# Redesigning a minibinder for a Schistosoma rRNA methyltransferase

The target is rRNA adenine N(6)-methyltransferase from Schistosoma, possibly just one domain of it.

Target sequence: MGTQMDIYRQDILKFNCEGIFPISSMTGAGAWDESPEVVNSNLVKSTSENQNETALEKISSPRLCVIGNLPFNISTPLISQWLHDIAERRGIWRYGRVPLTLTFQKEVAERLAADVWDEQRSRLSVMSQAYCDVKYMKDIPGTAFVPPPKVDVGVVRLIPLKQPLIPVPYPYVEKLVRQAFHFRQKQIVRCLETLFPSNRPELVIQLFKEAGVQPAKQCIQLTMSEFRDLCFVYHRICQIEPDVFDFDYQTRVNLPLWYNRKKIQREMLDSPTGLTANRVRQEIYGFSQ

Starting binder: MEDKIKPPFIDLSGKSLPKSFYEKQFRKMYRLIYGKDSDAPEGTDYFYIDNFTLYSKKELKKK

This is the structural model for those sequences.
């Protein structure tokens, strides 16, 4: 029979795992990065395309795991919170690269594991894959549950990466990716315009030029490397101008360029940079090639 | 000394159930994922979360 089991009756979103296990419970490949000297050696390997060897293969029998049958109404907020915890190595992930094997509604499981160009590719796809190696393990028919849900269940395995694919502080990654998928049918330049005040079109130009990303692509067409490069530039812009990160396009004062073109054109004539809305569109359009 | 690390079980159902029920649910879920002849390895401890489409009214009663 199984060993002793400690039972915690808590809201999982507020669960505190401190003191349950020794802080160094995960060892070897399951541990986080070591000292700077070791990190430099590991970073060269991680950036030299040996990621599948480091990320996946070495946690075959980990000391700690998360396994869960999640209620569907909290599965998305819960995985989003856990990805944040993974990114900052907090909560359960203070112990190390603790892998997760979780059930989701099949559609959500497909989103987590969706590749470039898949119609299911979403904010969850990019966020989960930025911090984890994500594998769609199997379907479980709804009839295996009592009471049966109306949909099939997908099992997803997530293994935290030693180095995230987007090594940028989490809030900047989360905000950029959220905006990228907010208008799924628009070109990515239209989506990411929402990161900046409407009177700052030069920052949109800077973002795409410095990242080297084609503005005419749609969000599902962007690779993880393209998201990484966009996040690098966005973070750098925000480090120089911290108020840019605090901008919230939903206040209706600073709508995207394509939404309020007459107002933006008048403001651009008075702009310190001298750029007009038409000139901005020409520069952005020129990147679509 | 005794360094038994127990799998934490986070019960979201709000019901007070015996420990053996949760151990059975863990095994059932594990086998559903990894195959009916599989068992959790001895060297692995789990944060097990289950809310609770696996429970039936039969399973919530003692008999």
């Amino acid at each position: 029979m199984g060993t002793q089991m400690d039972i915690y009756r808590q809201d999982i979103l507020k669960f505190n795992c401190e003191g349950i296990f020794p802080i160094s419970s995960m060892t070897g490949a399951g541990a986080w990065d070591e000292s700077p000297e070791v990190v430099n050696s590991n970073l060269v390997k991680s950036t030299s395309e040996n990621q599948n060897e480091t990320a996946l293969e070495k946690i075959s029998s980990p000391r700690l795991c998360v396994i869960g049958n999640l209620p569907f109404n909290i599965s998305t907020p819960l995985i989003s919170q856990w990805l944040h915890d993974i990114a900052e190595r907090r909560g359960i992930w203070r112990y190390g690269r603790v892998p997760l094997t979780l059930t989701f509604q099949k559609e959500v499981a497909e989103r987590l594991a969706a590749d470039v160009w898949d119609e299911q590719r979403s904010r969850l796809s990019v966020m989960s894959q930025a911090y984890c190696d994500v594998k769609y393990m199997k379907d479980i028919p709804g009839t295996a549950f009592v009471p049966p849900p109306k949909v099939d269940v997908g099992v997803v395995r997530l293994i935290p990466l030693k180095q995230p694919l987007i090594p940028v502080p989490y809030p900047y990654v989360e905000k950029l990716v959220r905006q990228a998928f907010h208008f799924r049918q628009k070109q990515i330049v239209r989506c990411l315009e929402t990161l900046f005040p409407s009177n700052r079109p030069e920052l949109v130009i800077q973002l795409f030029k410095e990242a080297g990303v084609q503005p005419a692509k749609q969000c599902i067409q962007l690779t993880m490397s393209e998201f990484r490069d966009l996040c690098f530039v966005y973070h750098r812009i925000c480090q120089i101008e911290p108020d840019v990160f605090d901008f919230d396009y939903q206040t209706r004062v600073n709508l995207p360029l394509w939404y309020n073109r007459k107002k933006i054109q008048r403001e651009m004539l008075d702009s310190p940079t001298g750029l007009t809305a038409n000139r901005v569109r020409q520069e952005i359009y020129g990147f679509s090639q | 000394m005794e360094d038994k690390i127990k799998p934490p079980f986070i019960d979201l159902s709000g019901k007070s159930l015996p420990k053996s029920f949760y151990e059975k649910q863990f095994r059932k879920m594990y086998r559903l994922i990894y195959g009916k002849d599989s068992d959790a390895p001895e060297g692995t401890d789990y944060f097990y979360i289950d809310n609770f489409t696996l429970y039936s009214k039969k399973e919530l009663k003692k008999k």

Every structure and every binding outcome below is computed by a structure prediction model; none has been measured in an assay.

## I33S and T44A

Introduced into this binder, I33S with T44A is a predicted setback for binding, so the start remains the running best. I33, on the binder's first helix, packs against the target's I67, T101 and V155. T44, on its second strand, hydrogen-bonds to the backbone of the target's P62 and touches C65. The model settles on no clear pose for the variant, so its new contacts are unknown. A likely reason is that serine is too small and polar for I33's greasy pocket.

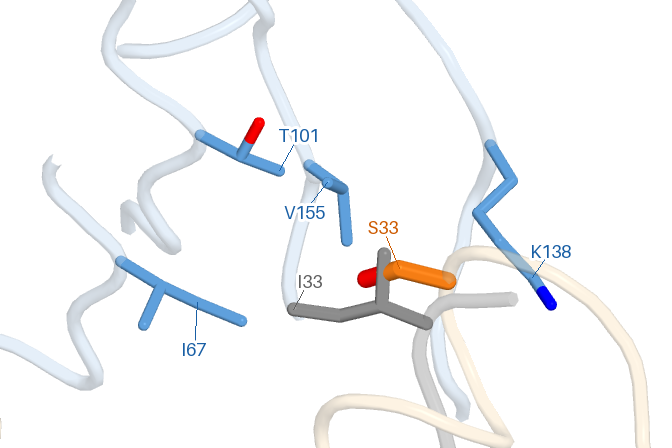
I33S laid onto the earlier design's pose, with the old side chain gray, the new one orange and target residues I67, T101, K138 and V155 blue. Each close-up shows one of several predicted models, with close polar atoms joined by dashes; the discussion ignores those that don't recur across predictions.

## L32I and Y48H

L32I and Y48H yield a binder predicted to grip the target less firmly than the running best, which stays in place. L32, on the first helix, packs on the target's I140 and A144, while Y48, on the second strand, lies on I67. Again the pose is uncertain, so contacts cannot explain the result. Histidine's greater polarity may suit I67 poorly.

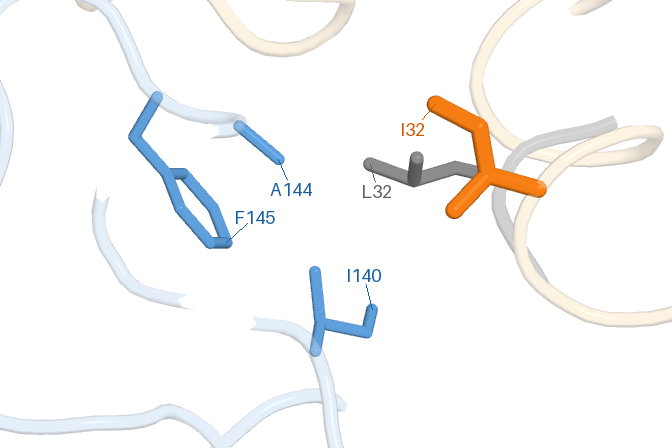
L32I beside target residues I140, A144 and F145.

## F9Y, T44I, D50N and Y55K

Per the model, F9Y, T44I, D50N and Y55K together probably enhance recognition of the target, and all four are carried forward. On the first strand, Y9 keeps F9's backbone pairing with the target's D6 and Y8 but packs on M5 instead of I7. On the second, I44 gives up the bond to P62 yet still covers C65, and N50 loses D50's hydrogen bond to N69. In the loop beyond, Y55 made little contact; K55 bonds to the backbone of T143 and packs along T143, A144 and V146. That long side chain's new contacts may help, but the swaps arrived together and none can be credited alone.

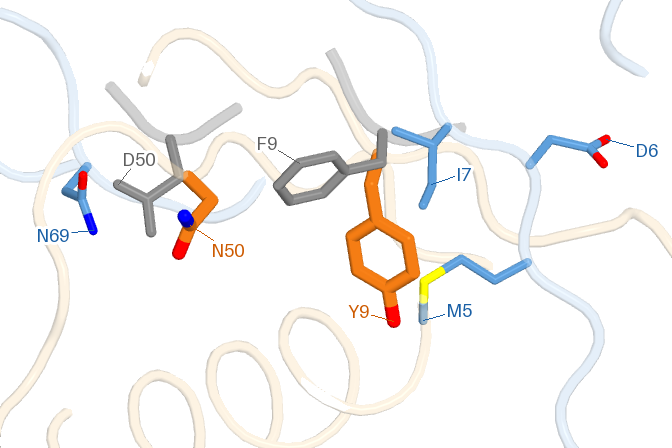
F9Y and D50N near target residues M5, D6, I7 and N69.

## K19Y, D45E, Y46F and Y48R

The binder with K19Y, D45E, Y46F and Y48R should, by prediction, bind the target less avidly than the running best, which is unchanged. On the first helix, K19 bonds to the backbone of the target's M5; Y19 loses that bond and most of its contact. On the second strand, E45 keeps D45's backbone pairing with R63 and C65 but moves off F21. F46 touches the same C65 and I67 as before, and R48 keeps only I67. One plausible cost is placing a charged arginine against greasy I67.

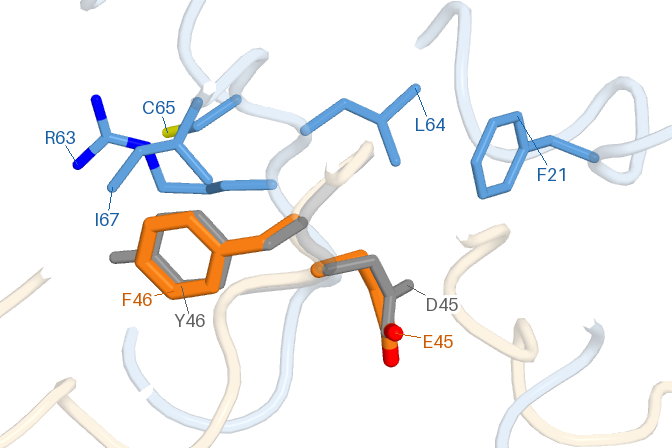
D45E and Y46F with target residues F21, R63, L64, C65 and I67.

## P7V and P8I

The variant with P7V and P8I is predicted to gain affinity for the target, and it becomes the running best. Both residues sit on the first strand, along the target's opening strand. V7 pairs through its backbone with Q4 as well as D6, and packs on T3 and M5. I8 keeps P8's contacts with Y8, I20 and F21 and adds D6 and F15. Neighboring I5 also gains backbone bonds to G2 and Q4. Proline has no backbone N–H to donate, so removing two may let the strands pair more fully.

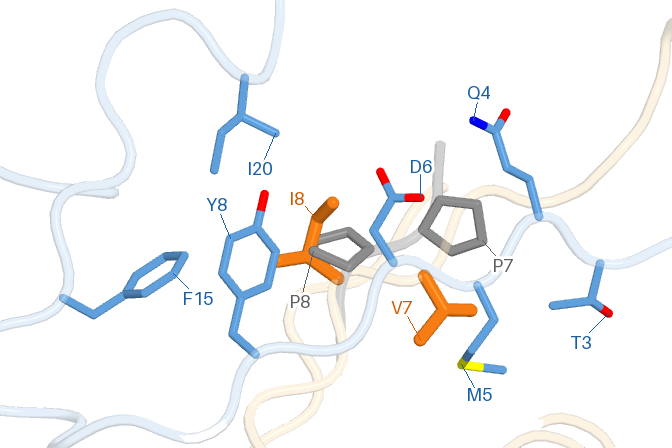
P7V and P8I along target residues T3, Q4, M5, D6, Y8, F15 and I20.

## T53D and K63L

It seems, from the prediction, that T53D and K63L are favorable to binding when placed in the running best, and both are kept. D53, in the loop after the second strand, holds the same backbone pairing with the target's V146 that T53 had. At the binder's tail, K63 had no steady partner, whereas L63 packs on A144. Leucine's greasy side chain probably suits that small nonpolar neighbor, though the two swaps were not separated.

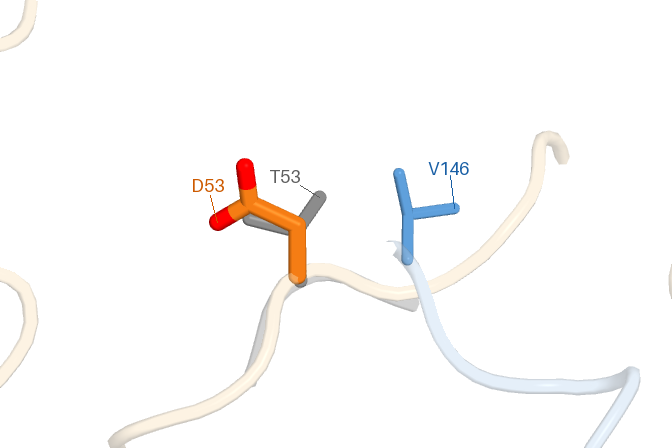
T53D beside target residue V146.

## K28R and F47I

Introduced into this binder, K28R with F47I is a predicted setback for binding, and the running best stands. Position 28, on the first helix, has no steady target contact before or after. F47, in the middle of the second strand, fills a pocket lined by the target's F15, C17, F21, L64, V66, I92 and Y95. I47 keeps the backbone pairing but loses F15, C17 and Y95. The smaller, non-aromatic side chain probably fills the pocket less well.

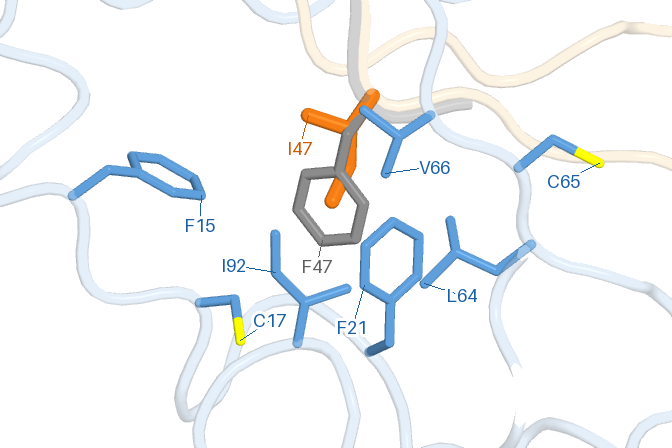
F47I in the pocket formed by target residues F15, C17, F21, L64, C65, V66 and I92.

## R27F, Y34F, F47Y and K55S

R27F, Y34F, F47Y and K55S yield a binder predicted to grip the target far less firmly than the running best, which is retained. On the first helix, F27 loses R27's hydrogen bond to the target's T3, and F34 loses Y34's bond to T101. Y47 no longer touches C17, L64 or Y95, though it reaches I12. In the loop, S55 drops the bonds to T143 and A144, keeping only a slight touch on V146. Serine is probably too short to replace lysine here, but the size of the drop cannot be pinned on one swap.

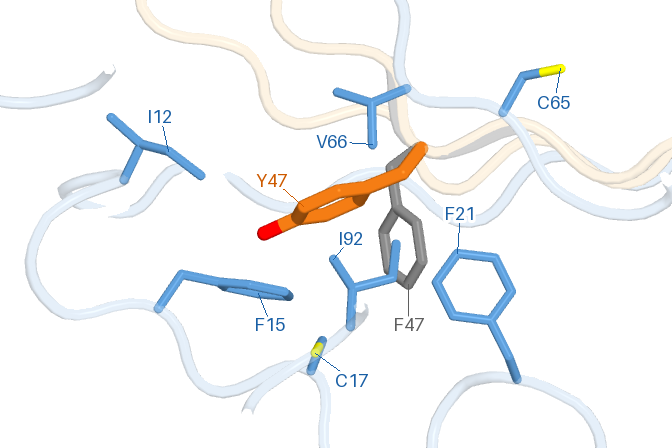
F47Y among target residues I12, F15, C17, F21, C65, V66 and I92.

## I5L and K19E

Per the model, I5L and K19E probably leave recognition of the target intact; neither is carried forward. On the first strand, L5 gives up a backbone bond to the target's G2, keeps the one to Q4 and packs on T3. On the helix, K19's packing on M5 shrinks to E19's faint touch on I7. The gain at T3 may offset the small losses.

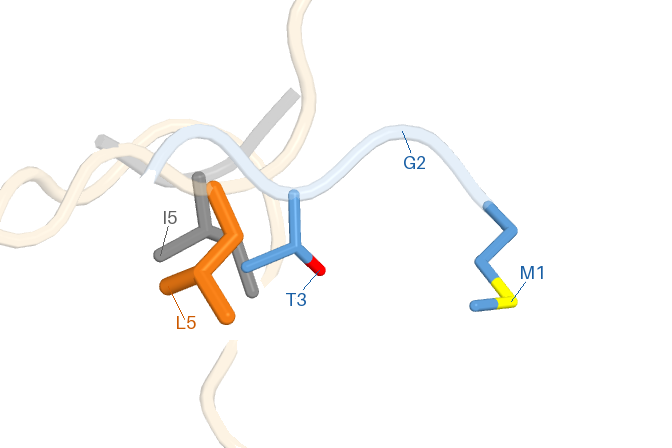
I5L near target residues M1, G2 and T3.

## L32V and D53E

The binder with L32V and D53E should, by prediction, bind the target less avidly than the running best, which holds. V32 still packs on the target's I140, and E53 still pairs with V146 through its backbone. The listed contacts therefore do not explain the result. Valine is smaller than leucine, but L32I, similar in size to the original, also came with a weaker prediction, so size alone is a poor explanation.

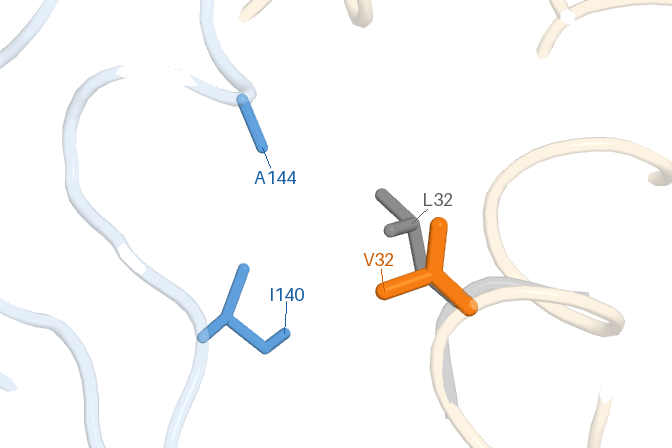
L32V beside target residues I140 and A144.

## L12A, I44Y and F52L

The variant with L12A, I44Y and F52L is predicted to lose affinity for the target, leaving the running best in place. L12, in the loop after the first strand, packs on the target's I12 and P71; A12 loses both. Y44 packs on R63 and C65. F52, in the loop after the second strand, covers N69, P71, F72 and F145, but L52 keeps only F145 and a backbone bond to N69. Two smaller side chains probably leave greasy surface uncovered.

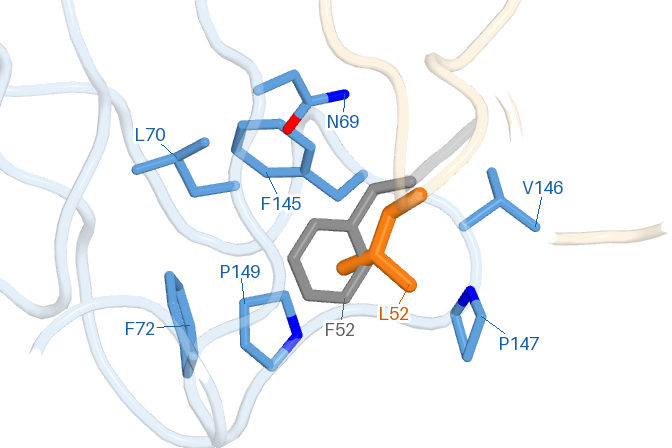
F52L around target residues N69, L70, F72, F145, V146, P147 and P149.

## D39E and Y46F

It seems, from the prediction, that D39E and Y46F are unfavorable to binding in the running best, which is kept. Position 39 is in a loop with no steady target contact. On the second strand, F46 packs on the target's C65 and I67 just as Y46 does. The only difference at position 46 is the lost hydroxyl, and the contacts do not show why that would matter.

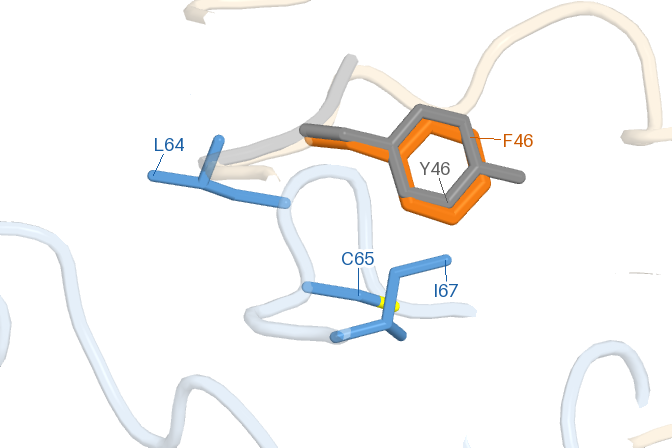
Y46F over target residues L64, C65 and I67.

## E2Q and I5V

Introduced into this binder, E2Q with I5V is a predicted neutral change for binding, and the running best is unchanged. Near the binder's start, E2 bonds to the backbone of the target's M1, while Q2 hardly reaches it. V5 keeps the backbone bond to Q4 but loses the one to G2. This edge of the interface probably contributes little.

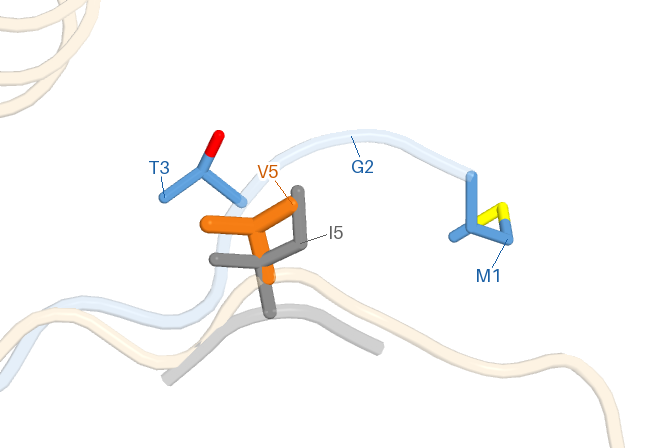
I5V near target residues M1, G2 and T3.

## I5M and R27N

I5M and R27N yield a binder predicted to grip the target just as firmly as the running best, and neither is carried forward. M5 keeps the backbone bond to the target's Q4 and packs on T3. On the helix, N27 is too short to keep R27's hydrogen bond to T3, a loss the binder seems to absorb.

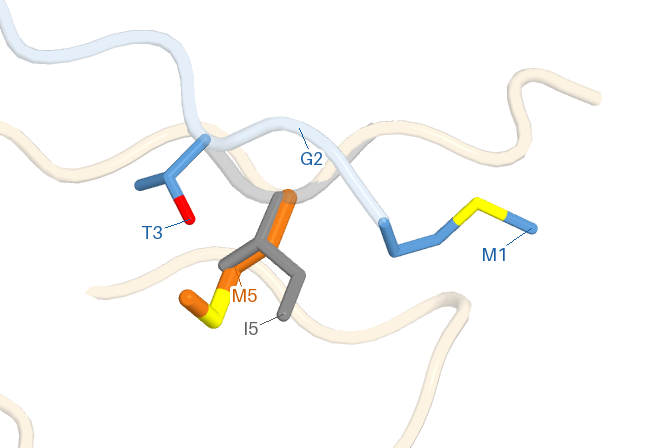
I5M near target residues M1, G2 and T3.

## P41E, Y48F and N51G

Per the model, P41E, Y48F and N51G together probably enhance recognition of the target, and they join the running best. E41, in a loop, touches nothing steadily, as P41 did. F48 stays on the target's I67, where a less polar ring is probably welcome. G51 gives up N51's packing on P71 but keeps the backbone pairing with N69, while neighboring F52 gains L70. Which swap matters most is unresolved.

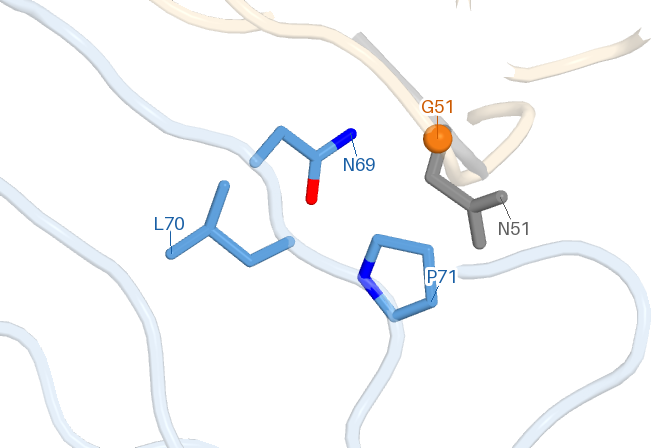
N51G beside target residues N69, L70 and P71.

## The overall best

The design with those three swaps is the overall best, with a large predicted improvement over the start.

Final binder: MEDKIKVIYIDLSGKSLPKSFYEKQFRKMYRLIYGKDSDAEEGIDYFFINGFDLKSKKELKKL

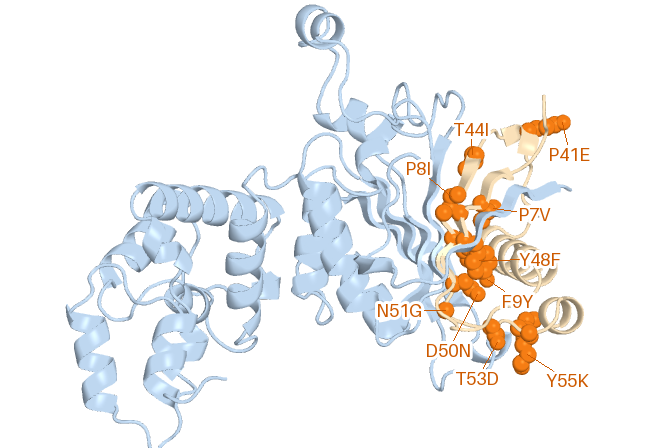
The whole final complex, with the target pale blue, the binder pale orange and side chains that differ from the start shown as orange spheres.

## What this target wants from a binder

The predictions favor a binder that pairs two strands with the target, one along Q4 to Y8 and one along R63 to N69. On the first, V7 and I8 fit better than the two prolines. Position 5 is forgiving: leucine, valine and methionine all came with neutral predictions.

On the second strand, F47 is the central anchor. Both isoleucine and tyrosine there accompanied weaker predictions, so the pocket favors phenylalanine. Position 48 favors a nonpolar aromatic over I67; histidine and arginine came with losses. Keep Y46, since phenylalanine appeared in two weaker designs, though never alone.

On the helix, the predictions favor leucine at 32 and a greasy residue at 33. In the loops, they favor large nonpolar side chains at 12 and 52, and a long lysine at 55 to reach T143 and A144. Avoid trimming these side chains or putting polar groups against the greasy patches. Most swaps were tested in company, so these are leanings, not rules.